The DUF11 domain-containing protein from Pseudomonadota poses a mixed chemical problem. Its site combines an exposed strand edge, a sheet face where arginines lie among aromatic and aliphatic side chains, and a hydrophobic helix, so a binder must cover nonpolar surface without leaving polar groups unpaired. All structures and binding effects described here are computed, not measured.

Target sequence: MLKTTAKFAALLAAGVLSSQAFAVLPTLTADPNANNAAYNGYNTGSYNNATAQPVIASPQLTNLISGNQSVPRAPAANNAALTSRVLVSVVGRDATGQEALSPITPQTQVASGNVLEYRGYITNQGSERVRNMKVTFDIPANMELISQADLEPARARGSVDGVNFQYMPLKMNVGGVLQDVPMSQYRAVQWEIPGLGLNEVAMVKYRLRVK

Starting minibinder, 67 residues: SKLEEVYESEDGTFFLFKLDGKEAFVVDIDEDGIAVVLPFSEEGKEAWKELAKKYKIKYKFLKMKKL

Structure prediction before any mutation:
């Protein structure tokens, strides 16, 4: 039987000890060259000699984690009381063949073709309602959107340059004909949230395929 | 019914639980040690209440903004 204090003390202690032990050292799984001390930014490893490189390289996991940490772009003006969390899961199948989500961990290995589901939770724990905020998720270079149908809420803006946003689906003019911009060209997605009251949380969701 | 922790953040402050294989709630531990809980169903909400009662956890529920 675990004592209540012991269980939640372990939660706090694990967080504190991890933070205090190393000032945000990424615990990257080694690519073959990074069994290395390069985790301190040393020998950044142009990964340039790729004749023996594994497809499930640590750089892909690093990009997934960084995308998780860099999302959302906080609303600038009134974000002191907003907190954000991003949960990333591998989309797979369970024993019955039904879709199943497996949250990723530092030990999770992902490969080209895998699909990841990102969930952003934005919480107002402040003393005032936050009016109109934008939640922006950058798409890592080694990842791509699959379908607008994966987005929740469905009404979202997209960008091909990470700066200029228009409601999805984006259009381009090809020979005088408007066509959809391929999802693979999107570099960011953005939601507008009309307001977030005290102790309210907004959830946004999208899926990326690992290139 | 079986309540399982299926995710814990690296700093140990954010958790996802499943109840009978379905996502039940997420929990964020604030700076004061209070659990800030978003249930995904009524079953998940009740499962959290049982857990919190058993371990005497201080908590509050969040309300999902419908978009």
């Amino acid at each position: 039987m675990l004592k209540t204090t012991a269980k939640f003390a372990a939660l706090l202690a694990a967080g504190v000890l991890s933070s205090q032990a190393f000032a945000v050292l990424p615990t990257l799984t080694a690519d073959p060259n990074a069994n290395n001390a390069a985790y301190n930014g040393y020998n950044t490893g142009s990964y340039n000699n790729a004749t023996a490189q594994p497809v499930i390289a640590s750089p892909q996991l690093t990009n997934l984690i960084s995308g998780n940490q860099s999302v959302p772009r906080a609303p600038a003006a009134n974000n002191a009381a907003l907190t954000s969390r991003v949960l990333v899961s591998v989309v797979g199948r369970d024993a019955t063949g039904q879709e199943a989500l497996s949250p990723i961990t530092p030990q999770t290995q992902v490969a080209s073709g895998n699909v990841l589901e990102y969930r952003g939770y934005i919480t107002n724990q402040g003393s005032e309602r936050v009016r109109n905020m934008k939640v922006t998720f950058d798409i890592p270079a080694n990842m791509e959107l699959i379908s607008q149908a994966d987005l929740e809420p469905a009404r979202a803006r997209g960008s091909v340059d990470g700066v200029n946003f228009q409601y999805m689906p984006l259009k381009m003019n090809v020979g005088g004909v408007l066509q959809d911009v391929p999802m693979s060209q999107y570099r960011a997605v953005q939601w507008e949230i009309p307001g977030l009251g005290l102790n309210e949380v907004a959830m946004v969701k999208y899926r990326l395929r690992v290139k | 019914s079986k309540l399982e922790e299926v995710y814990e953040s690296e700093d140990g402050t954010f958790f996802l639980f499943k109840l009978d294989g379905k996502e039940a709630f997420v929990v964020d531990i604030d700076e004061d040690g209070i659990a800030v809980v978003l249930p995904f169903s009524e079953e998940g909400k009740e499962a959290w209440k049982e857990l919190a009662k058993k371990y005497k956890i201080k908590y509050k529920f969040l309300k999902m903004k419908k978009l």

Initially, binder K63 and K65 form backbone hydrogen bonds with the target strand carrying N199 and V201, while binder E23 and D28 form salt bridges with target R119 and R85. Each variant is made from the best design so far, the incumbent, and compared with it. Mutated positions always belong to the binder.

## Variant 1: positions 5 and 55

E to Q at position 5, with Y to I at position 55, comes out ahead in the prediction and becomes the incumbent. Neither original residue contacts the target steadily. Now Q5, in strand 1, grazes target L12, and helical I55 rests against target F8 and L11. Added hydrophobic packing plausibly helps, though neither mutation is isolated.

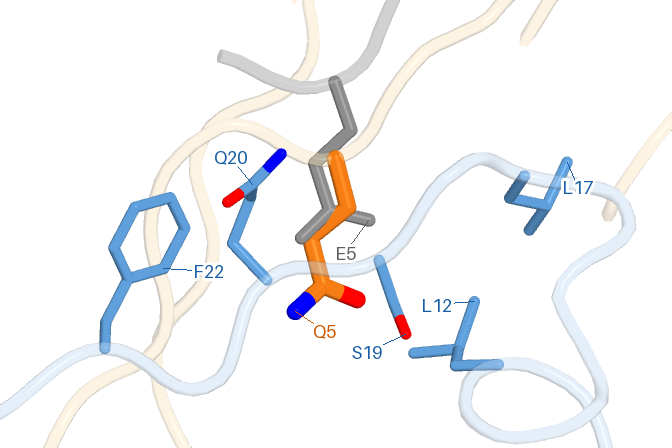
E to Q at position 5, with the old side chain gray, the new orange, and target L12, L17, S19, Q20 and F22 blue. Each close-up shows one of several predicted models, with close polar atoms joined by dashes; a bond that most other predictions lack is treated as absent in the text.

## Variant 2: positions 8 and 26

E to I at position 8 and V to L at position 26 are computed to be favorable together and are kept. Position 8 lacks a steady partner either way. In strand 3, the longer leucine packs against target Y121, which valine only brushed, while binder F14 leaves that ring. Extra reach may explain the pair's gain.

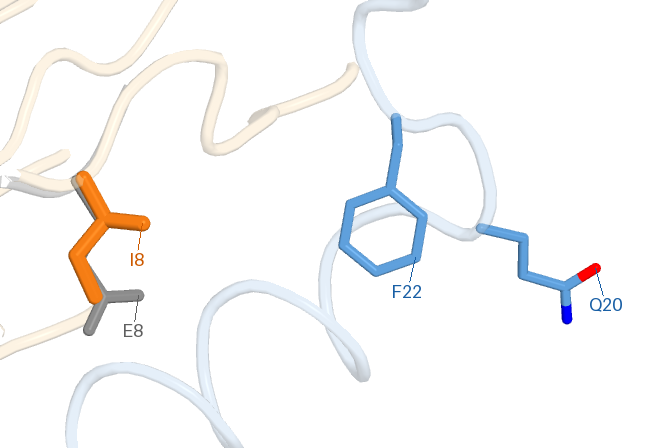
E to I at position 8, with target Q20 and F22.

## Variant 3: positions 15 and 65

With F to I at position 15 and K to F at position 65, the design is predicted to bind more weakly and is dropped. Position 15 has no steady contact in either model. F65 keeps the backbone bond to target V201, removes a positive charge near target R129, and meets target I193 and A202. These apparently useful changes leave the loss unexplained.

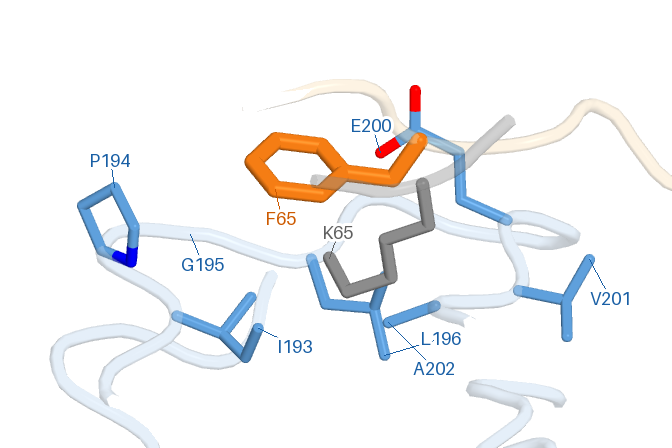
K to F at position 65, with target I193, L196, V201 and A202.

## Variant 4: position 36

V to N at position 36 is expected to give a stronger binder and is carried forward. Both side chains, in strand 4, only skim target Q125, but the pose shifts and binder D28 now packs against its salt-bridge partner, target R85. An amide may suit the polar neighborhood, or the benefit may be indirect.

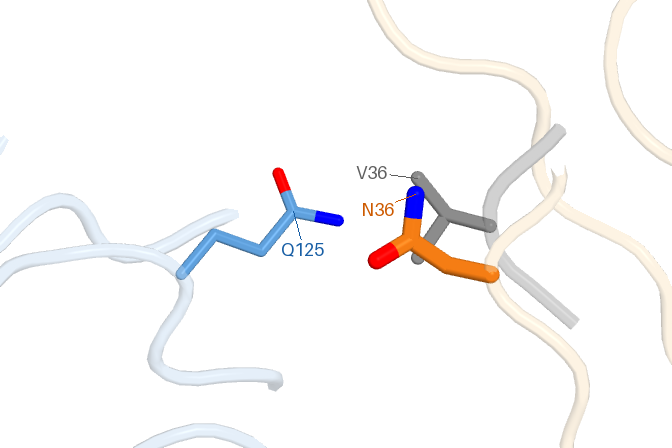
V to N at position 36, with target Q125.

## Variant 5: positions 29 and 33

I to V at position 29, with G to W at position 33, leaves the prediction about level, so the incumbent stays. Position 29 trades target F8 for target L64, which tryptophan also reaches where glycine had no partner. Gained and lost packing may cancel.

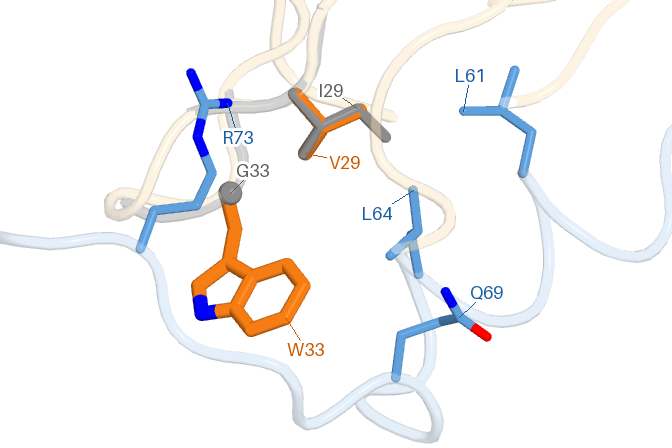
I to V at position 29 and G to W at position 33, with target L61 and L64, the old binder overlaid on the new pose.

## Variant 6: positions 15 and 28

F to H at position 15, with D to P at position 28, comes out behind in the prediction and is discarded. F15, which in this incumbent lies against target L12, gives way to a histidine that just reaches target A9. Proline forfeits the salt bridge to target R85. New hydrogen bonds to that arginine, involving backbone at binder T13 and I29, apparently do not compensate.

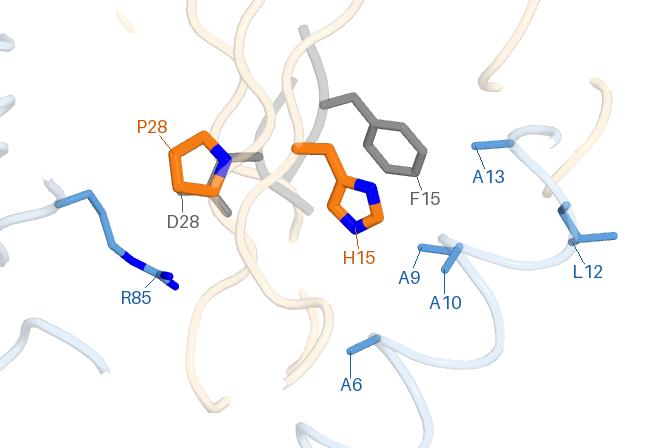
F to H at position 15 and D to P at position 28, with target A9, L12 and R85.

## Variant 7: positions 26 and 27

L to Y at position 26 and V to Y at position 27 are computed to be roughly neutral and are not adopted. Y26 still covers target Y121, position 27 remains unengaged, and binder D11 gains a salt bridge to target R85. An aromatic ring seems tolerable at position 26.

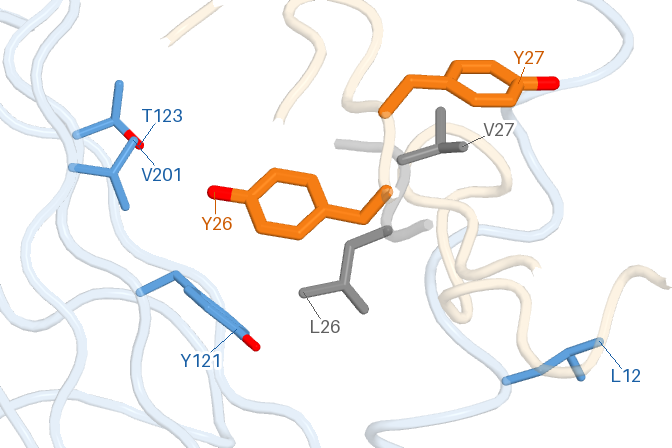
L to Y at position 26 and V to Y at position 27, with target L12, Y121, T123 and V201.

## Variant 8: positions 29 and 38

Combining I to V at position 29 with L to Y at position 38 is computed to be unfavorable, and the incumbent stands. V29 retains target F8. Leucine in strand 4 spans target Y121 and V201, whereas tyrosine merely grazes V201. The larger ring may fit poorly, although it is not tested alone.

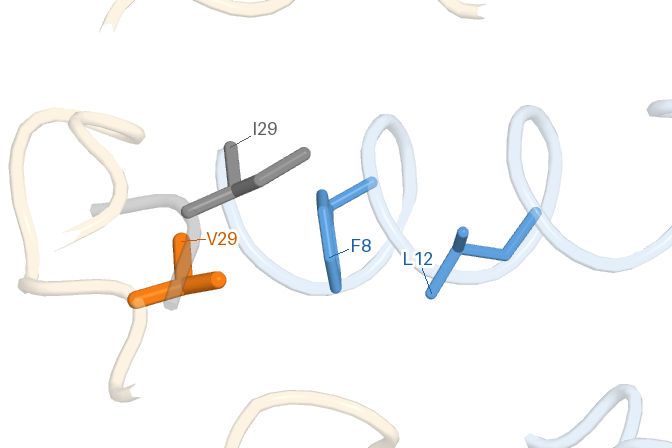
I to V at position 29, with target F8 and L12.

## Variant 9: positions 10 and 14

E to Y at position 10, with F to W at position 14, falls far behind in the prediction and is rejected. Loop position 10 moves from target V55 to L25. Tryptophan extends beyond target R85 to V86 and L87, while binder D28 loses its packing against R85. Added bulk may disturb the arrangement around this arginine.

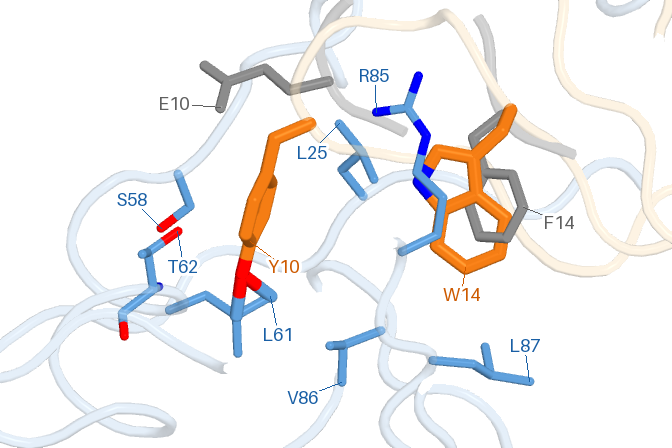
E to Y at position 10 and F to W at position 14, with target L25, R85, V86 and L87, the old binder overlaid on the new pose.

## Variant 10: position 52

A to G at position 52 makes little predicted difference and is not kept. This helix position has no steady target contact before or after, consistent with that result.

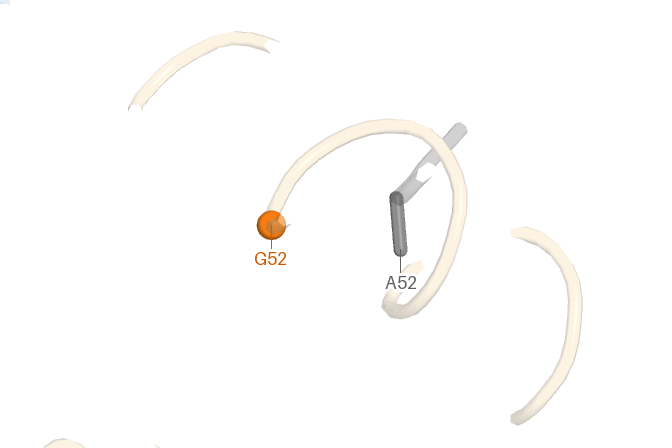
A to G at position 52, with no target residue close enough to draw.

## Variant 11: positions 11 and 60

D to N at position 11 and K to N at position 60 yield a design expected to be a weaker binder, which is set aside. Position 11 exchanges slight contact with target T5 and R85 for N43, and binder T13 loses its hydrogen bond to R85. In strand 5, N60 loses lysine's packing and hydrogen bond with target N199, probably for lack of reach.

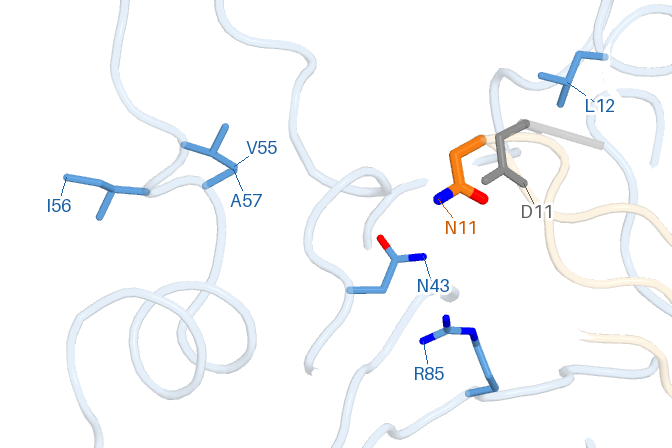
D to N at position 11, with target N43, V55 and R85.

## Variant 12: positions 26 and 28

L to K at position 26, with D to E at position 28, is computed to be strongly unfavorable and is dropped. Packing against target Y121 and the salt bridge to target R85 both persist, so the contacts do not explain the loss. Partly burying lysine's charge, or accommodating a longer acid, could be costly.

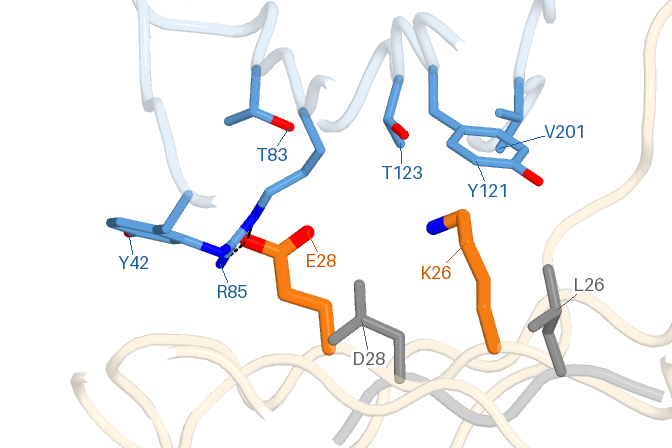
L to K at position 26 and D to E at position 28, with target R85 and Y121.

## Variant 13: positions 11 and 40

After D to L at position 11 and F to W at position 40, the design is predicted to bind far more weakly, and neither loop mutation is retained. Leucine loses aspartate's light contacts, while tryptophan only brushes target R119 and Y121. The bond from binder T13 to target R85 again disappears, suggesting that D11 helps position its loop.

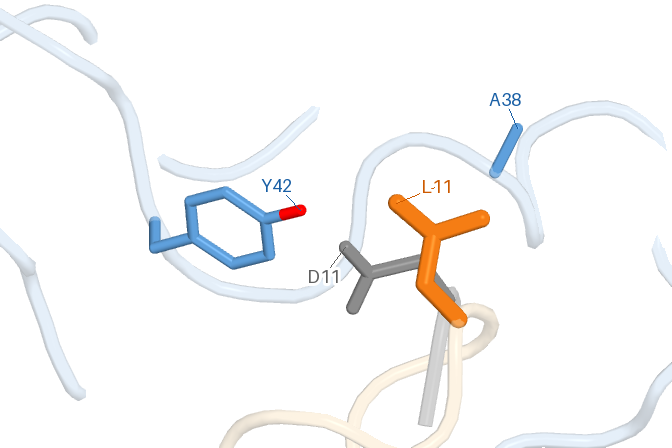
D to L at position 11, with target A38 and Y42, the old binder overlaid on the new pose.

## Variant 14: positions 12 and 16

G to T at position 12, with L to E at position 16, comes out behind in the prediction, leaving the incumbent in place. Position 12 still skims target A9. E16 gains a salt bridge to target R119, but binder Y7 and D28 lose packing against target P103 and R85, respectively, perhaps outweighing it.

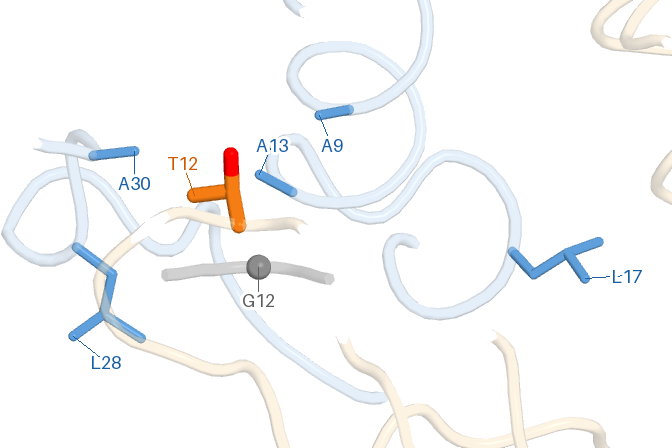
G to T at position 12, with target A9, A13 and L17.

## Variant 15: positions 57 and 60

I to E at position 57 and K to D at position 60 are expected to make a far weaker binder and are rejected. The variant cannot be placed reliably, so its contacts are unknown. Acids plausibly substitute poorly for isoleucine against target F8 and for lysine as a hydrogen-bond donor to target N199.

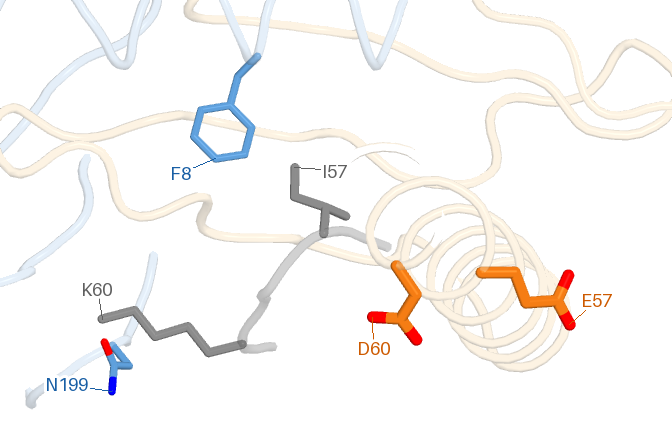
I to E at position 57 and K to D at position 60, with target F8 and N199, the variant overlaid on the incumbent's pose.

## Variant 16: position 55

I to M at position 55 roughly ties in the prediction, and isoleucine stays. Contact moves from target L12, its partner in this incumbent, to A10 and A14. Either nonpolar side chain seems able to find a place here.

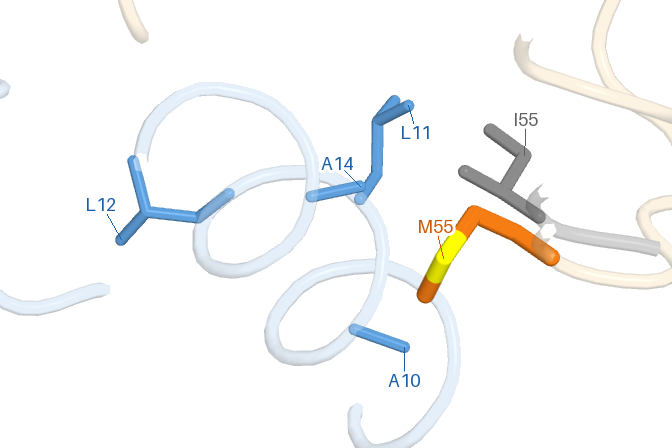
I to M at position 55, with target A10, L11, L12 and A14.

## Variant 17: positions 26 and 67

L to I at position 26, with L to D at position 67, leaves predicted binding essentially unchanged and is not adopted. Isoleucine maintains packing against target Y121. The terminal aspartate gives up target P153 and I193, suggesting that those contacts are dispensable.

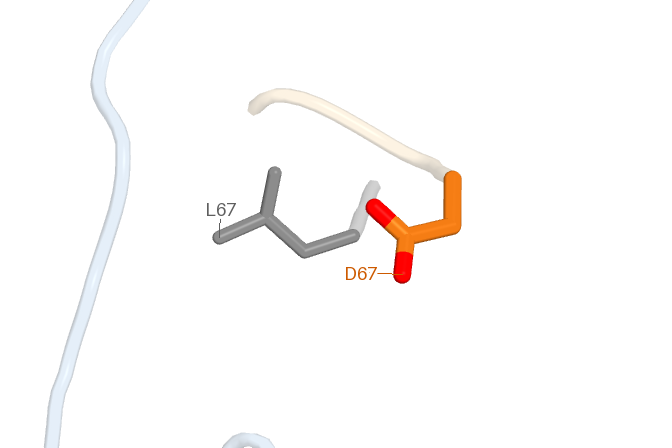
L to D at position 67, the old binder overlaid on the new pose, with no target residue close enough to draw.

## What the target asks of a binder

The best design overall is variant 4, which carries Q5, I8, L26, N36 and I55. It is predicted to bind far more tightly than the start, through a confidently modelled interface.

Final sequence: SKLEQVYISEDGTFFLFKLDGKEAFLVDIDEDGIANVLPFSEEGKEAWKELAKKIKIKYKFLKMKKL

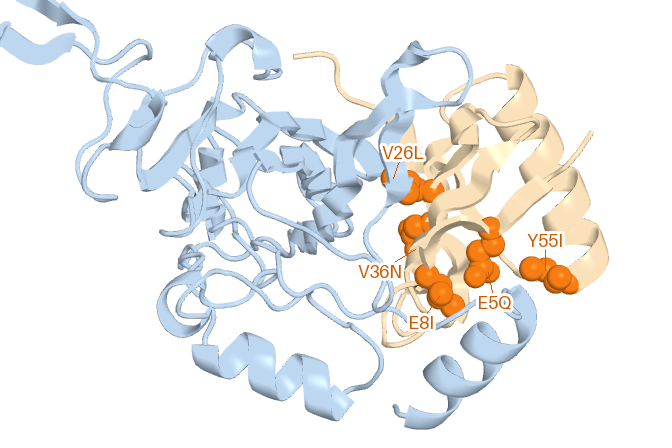
The final complex, target pale blue and binder pale orange, with side chains that differ from the start as orange spheres.

The predictions favor a binder that pairs with the target's strand edge through the backbone of positions 63 and 65 and covers the adjoining sheet with nonpolar side chains. Target Y121 accepts leucine, isoleucine or tyrosine at binder position 26, while leucines at 38 and 62 cover target V201. Hydrophobic residues at 15, 29, 55 and 57 meet the target helix. Among polar binder residues, the favored set includes D11, T13 and D28 around target R85, N36 near target Q125, and K60 reaching target N199.

The predictions argue against charge at binder positions 16, 26 and 57, larger rings at 14, 38 and 40, and shorter residues at 60, though these cautions all rest on paired mutations. An added contact or salt bridge does not by itself ensure better predicted binding, particularly when the arrangement around target R85 is disturbed.